The target is a Mycobacterium membrane protein from Gordonia crocea.

Target sequence: MAVLGVAALSPSLLAVGPAHAFGETSVTYYAVSDMPHNGSWTWYDANSRPTTLKFATFFSQRADGKWFAQQTVLTRSTDPRIGMTFASRGQYAGCRVYLNGNRIRVNVARTKKKDATVTC

Starting nanobody, with each chain numbered sequentially: QVQLVESGGGLVQAEGSLRLSCLVSGDTSIFPLMGWYRQAPGKQREFVARIENNGGTEYADSVRGRFTISKDNSKKTLYLQMGSLQPEDTAVYYCRLISIFDYWGQGTQVTVSS

Here is the predicted structure of the unmutated complex.
Amino acid sequence: MAVLGVAALSPSLLAVGPAHAFGETSVTYYAVSDMPHNGSWTWYDANSRPTTLKFATFFSQRADGKWFAQQTVLTRSTDPRIGMTFASRGQYAGCRVYLNGNRIRVNVARTKKKDATVTC
Amino acid sequence: QVQLVESGGGLVQAEGSLRLSCLVSGDTSIFPLMGWYRQAPGKQREFVARIENNGGTEYADSVRGRFTISKDNSKKTLYLQMGSLQPEDTAVYYCRLISIFDYWGQGTQVTVSS
């Protein structure tokens, strides 16, 4: 069978998520705020237990001026709990969740006051 | 883009020590999950050590107690301190950074002579 060239045609799409080749599941939580210093950010760790960062400080800024951060969890669980809650100190809170590199959730919360809070 | 460059490999006698370094360059908006993996001749690449952003570490059973993973965020550098090296530790060692995307360095050869 001369399928060597065919298998090589898809190497750029192999392991869409970073952990697939090692029996791992990768979950990446992405949070966005209009402020660099924020409130609590909770997500599920590798053992499906909630982990909280009480005063999330973001060090990276997008071209649109919003601040962001990521948390990546590697797990060997076959049914991991997946979710996050993030409280901005400002008027804008965004979240995204990536499972093995694929974005599976997106949400945005806005408020005219402070402490916009979003759940993915 | 993110780039990872390993260094510090070489030839060392059994029971010796080496420290591997992995310099992270490019647009690293965060310092997420990082680790070391290795691939011995004729074998599949295997996990060695991992460090989380909060400082938590995990080690393969074969290296626990002998190897120490650490990082210096100000220098954007991941380290692997390898002690009590044995011939079975001979491999190409790879730095890995895991975020939305999966980044690997080109590897550094470690050879432990008996």
């Amino acid at each position: 069978m001369a399928v060597l060239g065919v298998a090589a045609l898809s190497p750029s799409l192999l392991a869409v998520g970073p952990a697939h080749a090692f029996g791992e599941t990768s979950v990446t939580y992405y949070a966005v705020s209009d402020m660099p210093h924020n409130g609590s950010w909770t997500w599920y760790d590798a053992n499906s237990r909630p982990t909280t960062l009480k005063f999330a400080t973001f060090f990276s800024q997008r071209a649109d001026g919003k601040w962001f951060a990521q948390q990546t969890v590697l797990t060997r669980s076959t049914d991991p709990r997946i979710g996050m809650t993030f409280a901005s100190r400002g008027q804008y809170a965004g979240c995204r969740v990536y499972l093995n590199g694929n974005r599976i959730r997106v949400n945005v919360a806005r408020t005219k006051k402070k402490d916009a809070t979003v759940t993915c | 883009q993110v780039q990872l460059v390993e260094s510090g490999g070489g030839l060392v006698q059994a029971e010796g020590s080496l420290r591997l370094s992995c310099l992270v360059s490019g647009d690293t908006s965060i310092f997420p999950l990082m680790g070391w993996y290795r691939q011995a001749p004729g074998k599949q690449r295997e996990f060695v050590a991992r460090i989380e952003n909060n400082g938590g570490t995990e080690y393969a059973d074969s290296v626990r107690g002998r190897f120490t993973i650490s990082k210096d965020n100000s220098k954007k550098t991941l380290y692997l301190q390898m002690g009590s090296l044995q011939p079975e530790d001979t491999a190409v060692y790879y730095c890995r950074l895991i975020s939305i995307f999966d980044y690997w360095g080109q590897g550094t050869q470690v050879t432990v002579s008996s």

Every structure and outcome here is a computed prediction, untested by experiment.

We begin with S99→L and D102→L in the binder's CDR3, a pair expected to reduce affinity greatly. In the starting design, S99 hydrogen-bonds through its backbone to target T28, and D102 rests against target P18. With leucines replacing these small polar residues, the nanobody cannot be placed reliably, so there are no new contacts to explain the loss. The starting design remains the current lead.

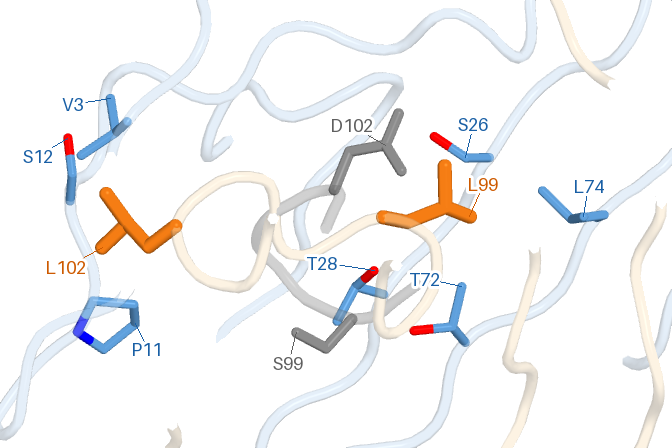
S99→L and D102→L with target S26, T28, T72 and L74, showing old side chains in gray, new ones in orange and target residues in blue. Dashes in these pictures mark polar contacts in a single prediction; the description keeps to bonds found in a majority of the models.

The next mutant pairs I30→S with L33→I in CDR1, and it is expected to enhance affinity. L33 lies against target T72 and L74, while isoleucine reaches V73 as well. Isoleucine branches closer to the backbone, which may suit this stretch of target strand. At position 30, isoleucine has no steady partner, whereas serine grazes target A69 and Q70. Either mutation could contribute, and both are carried forward.

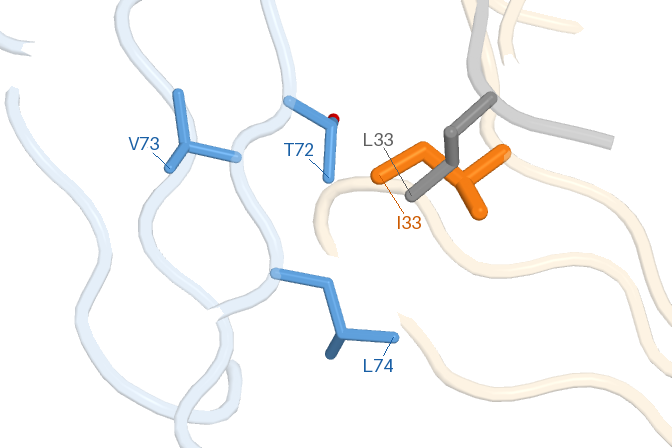
L33→I with target T72, V73 and L74.

With I33→V in CDR1 and I100→F in CDR3, we expect a large reduction in affinity. In the current lead, I33 covers target T72, V73 and L74, and I100 nestles against target T28, Q70 and Y98. The mutant has no dependable binding mode. Valine may be too short or phenylalanine too bulky, but we cannot separate the two. Both isoleucines stay.

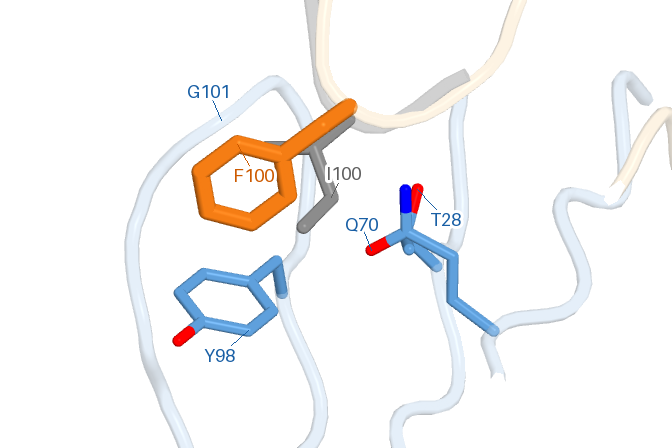
I100→F with target T28, Q70, Y98 and G101.

Now take S29→M in CDR1 with I98→Y and D102→F in CDR3. Together they are expected to reduce affinity sharply. Methionine cannot reproduce the hydroxyl of S29, a residue that hydrogen-bonds to target Q70, and tyrosine brings a broad ring to where I98 meets target L74. D102 has no steady contact in the current lead. Since all three side chains grow, crowding is plausible, though the mutant's placement is too uncertain to show it.

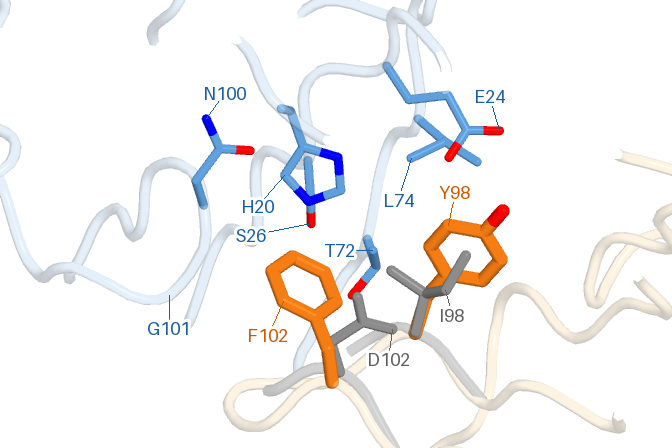
I98→Y and D102→F, overlaid on the earlier pose, with target H20, E24, T72 and L74.

Combining F31→N in CDR1 with F101→Y and D102→S in CDR3 is expected to enhance affinity. Where F31 leans on target Q71, asparagine forms a hydrogen bond, a natural pairing between polar residues. F101 only brushes target G101, while tyrosine settles against it. Position 102 loses a negative charge but has no steady partner before or after. The credit cannot be divided, and all three mutations enter the current lead.

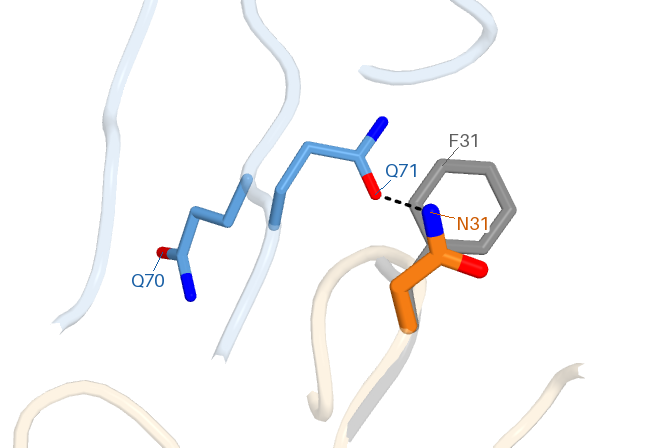
F31→N with target Q70 and Q71.

What about I98→F and S102→Y, both in CDR3? The expected reduction in affinity is large, and no convincing complex emerges. I98 sits against target L74, while S102 makes no lasting contact. As in the earlier mutant with rings at both positions, the space by L74 may suit an aliphatic side chain better, or position 102 may not tolerate bulk. Neither mutation is kept.

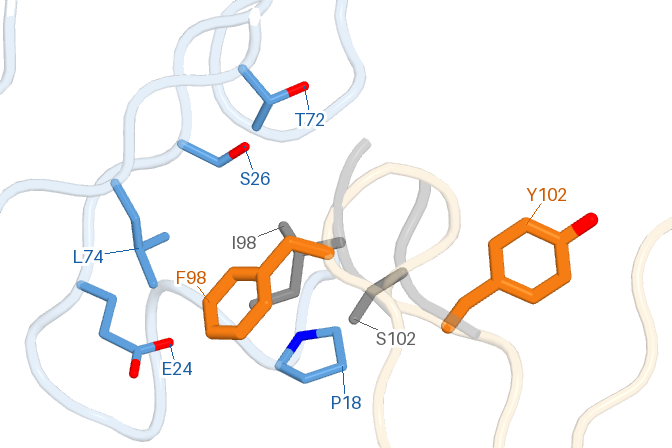
I98→F and S102→Y, overlaid on the earlier pose, with target P18, E24, T72 and L74.

The reversion I33→L in CDR1, together with R96→I in CDR3, is expected to reduce affinity substantially. Leucine holds on to target L74 but lets go of T72 and V73. Uncharged isoleucine cannot replace the salt bridge from R96 to target E24, and it finds no other partner. The nanobody shifts, and its R50 is no longer close to the similarly charged target R76, but any relief apparently falls short of the losses. The current lead stands.

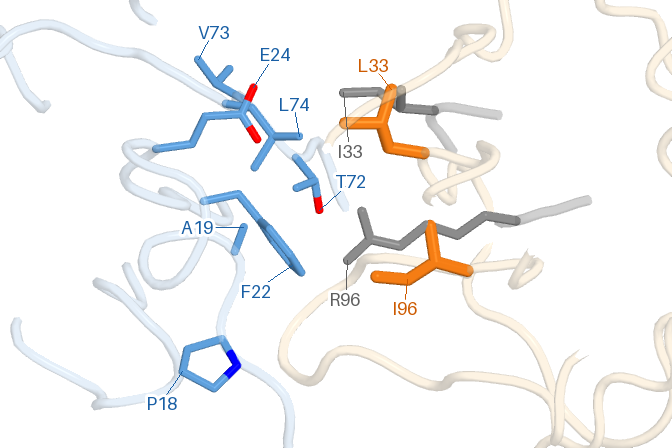
I33→L and R96→I with target F22, E24, T72, V73 and L74.

Next come S29→G in CDR1 and N53→Y in CDR2, which are expected to enhance affinity. Their own contacts do not explain why. S29 by now only skims target F68 and Q70, glycine skims Q70, and position 53 has no steady contact in either form. The binder does move, however, and its S99 gains a hydrogen bond to target Q70. Glycine's backbone freedom may allow that adjustment, although the tyrosine could also matter. Both mutations join the current lead.

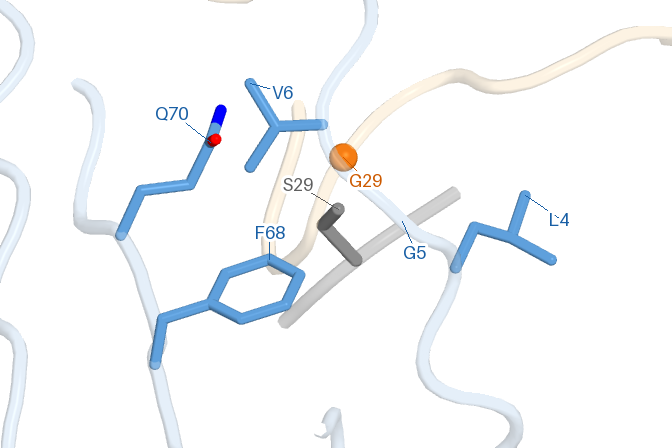
S29→G with target L4, G5, V6, F68 and Q70.

For S30→N in CDR1 with S99→A in CDR3, the expectation is reduced affinity. Asparagine preserves the hydrogen bond from position 30 to the backbone of target Q70 and adds one to target S60. Alanine keeps the backbone bond to target T28, but it has no hydroxyl, and the bond from position 99 to Q70 disappears as the pose shifts. That loss may outweigh the gain, and we keep both serines.

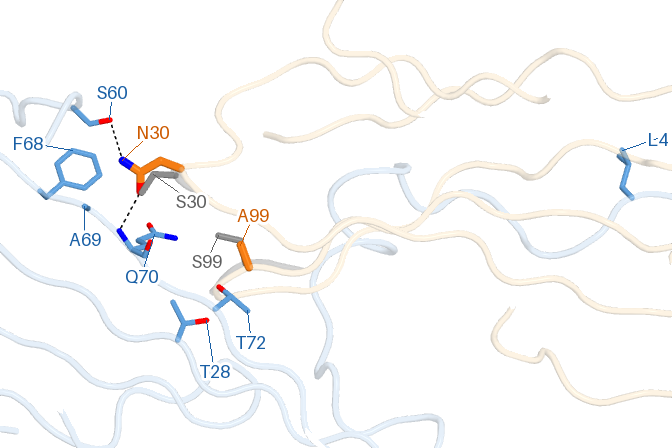
S30→N and S99→A with target T28, S60, A69 and Q70.

Putting I33→S in CDR1 alongside R50→E in CDR2 is expected to reduce affinity severely. R50 forms a salt bridge with target E24 and lies along L74, although it is also near target R76. Glutamate might suit R76, but it would face a like charge in E24. Serine, meanwhile, removes the hydrophobic side chain that covers target T72 through L74. These are inferences from the current lead, because the mutant finds no trustworthy position.

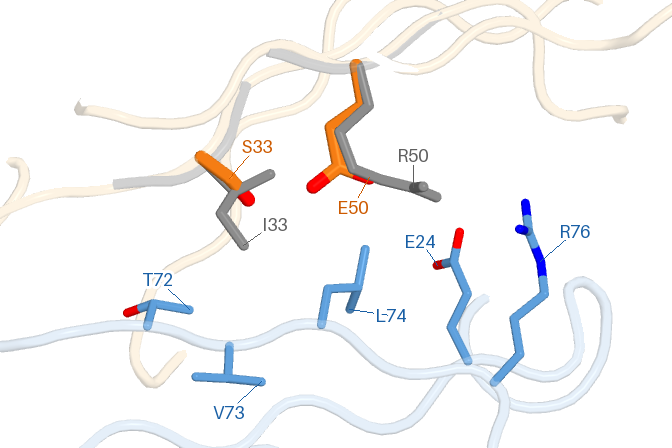
I33→S and R50→E, overlaid on the earlier pose, with target E24, T72, V73, L74 and R76.

Three mutations within the binder's CDR1, G26→S, T28→D and I33→G, are expected to reduce affinity greatly. Position 26 stays out of contact, and D28 only grazes target F68 and Q70. Glycine, having no side chain, gives up the packing at position 33. The nanobody shifts, breaking the hydrogen bonds from S30 and N31 to the backbone of target Q70 and from S99 to target T28. New packing of I100 against target G101 and a backbone bond between S102 and target G17 do not appear to compensate. The mutant is set aside.

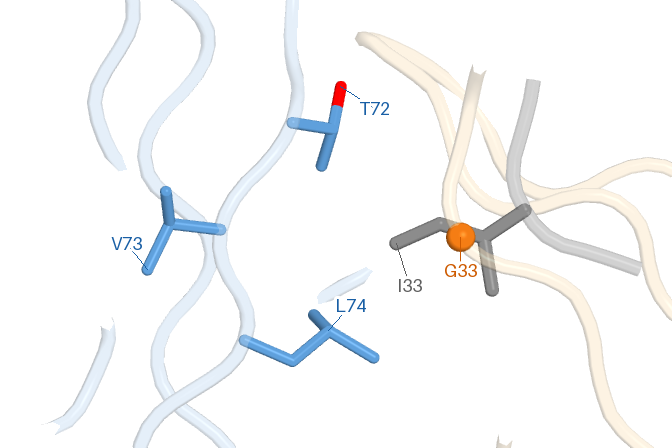
I33→G with target T72, V73 and L74.

Consider S30→R in CDR1 with R96→N and I100→Y in CDR3. Here we expect much reduced affinity. In the current lead, S30 bonds to the backbone of target Q70, R96 pairs with target E24, and I100 fits against target T28 and Y98 while making a backbone bond to target G101. The mutant removes the charge at 96 and enlarges the other two residues. Its docking is uncertain, so no single cause can be picked out, and none of the three is retained.

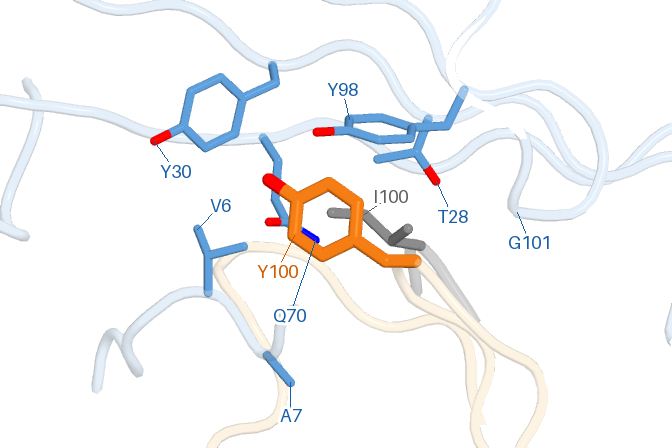
I100→Y, overlaid on the earlier pose, with target T28, Q70, Y98 and G101.

S30→K in CDR1 and I98→P in CDR3 are expected to reduce affinity steeply. They replace the serine that bonds to target Q70 and the isoleucine that touches target L74, leaving no reliable complex to inspect. Proline restricts the backbone and lacks an amide hydrogen, so it may distort CDR3 just ahead of the contacts made by S99 and I100. The current lead is unchanged.

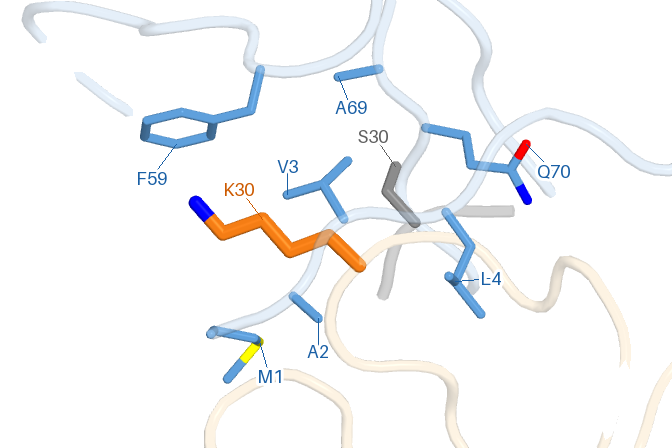
S30→K, overlaid on the earlier pose, with target F59, A69 and Q70.

Another CDR1 mutant carries D27→K, G29→T and I33→S, and a major reduction in affinity is expected. D27 has no steady partner, G29 lightly touches target Q70, and I33 rests on target T72, V73 and L74. No clear binding mode remains. Lost hydrophobic packing at 33 would fit the other mutants that shrink this residue, but the charge reversal or the loss of glycine could contribute too. We carry none forward.

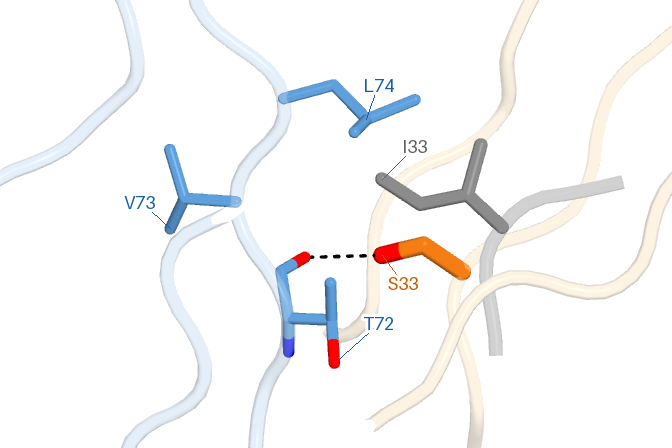
I33→S with target T72, V73 and L74.

When T28→D and S30→K in the binder's CDR1 accompany E58→D in CDR2, they are expected to reduce affinity. In a shifted pose, lysine lies against target F68 and Q70 and bonds to Q70 through its own backbone, so position 30 can accommodate a long residue. D28 loses a faint contact with Q70. Perhaps more telling, E58 forms a salt bridge with target R76 that aspartate, equally charged but a carbon shorter, does not make. The current lead holds.

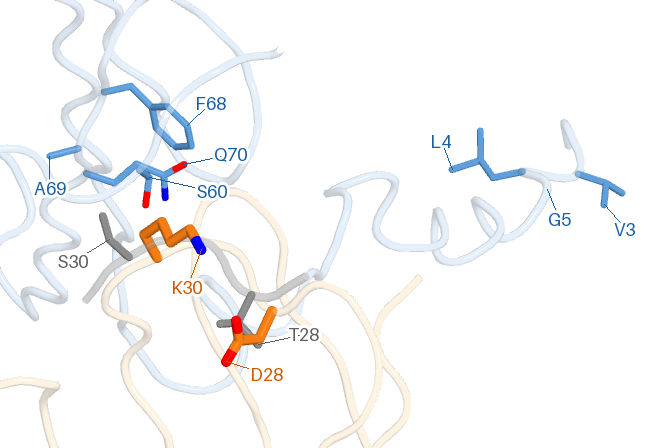
Binder T28→D and S30→K with target S60, F68, A69 and Q70.

Pairing S30→N in CDR1 with S99→D in CDR3 is expected to reduce affinity. Asparagine keeps the bond to the backbone of target Q70 and presses against A69. Aspartate keeps the backbone bond to target T28 but loses the one to Q70, and as the binder moves, its Y101 comes away from target G101. This echoes the alanine mutant and suggests that the S99 hydroxyl matters, although both mutants also contain S30→N. The serines stay.

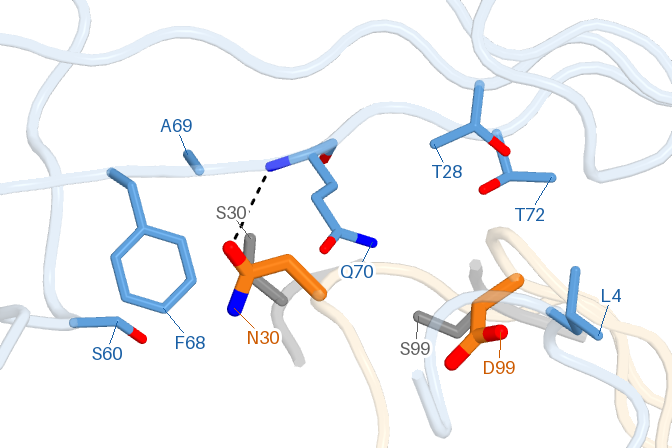
S30→N and S99→D with target T28, S60, A69 and Q70.

The best design overall therefore carries S29→G, I30→S, F31→N, L33→I, N53→Y, F101→Y and D102→S. Together these are expected to enhance affinity greatly over the starting nanobody, and the interface is predicted with confidence.

Final sequence: QVQLVESGGGLVQAEGSLRLSCLVSGDTGSNPIMGWYRQAPGKQREFVARIEYNGGTEYADSVRGRFTISKDNSKKTLYLQMGSLQPEDTAVYYCRLISIYSYWGQGTQVTVSS

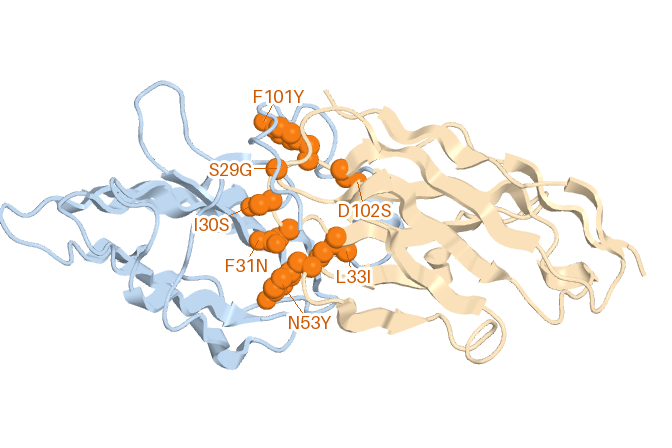
The whole final complex, with the target in pale blue, the binder in pale orange and side chains that differ from the start as orange spheres.

So what does this target want? The predictions favor branched aliphatic side chains against its strands: binder I33 on T72, V73 and L74, I98 on L74, and I100 on T28 and Y98. Binder Y101 rests on the target loop at G101, and framework residues Y37, R45 and W104 gather around target F22.

They also favor compact polar residues around target Q70, where binder S30 and N31 bond to the backbone and S99 links Q70 with target T28. Charged partners appear to need both the opposite sign and enough reach, with binder R50 and R96 facing target E24, and binder E58 facing target R76.

The predictions disfavor mutants that shrink binder position 33, put rings at 98 or 100, replace S99, add bulky residues at 102 or break those salt bridges. Because every mutation is tested alongside others, these preferences are inferred from combinations, and they are most persuasive where the pattern recurs, as it does for isoleucine at 33.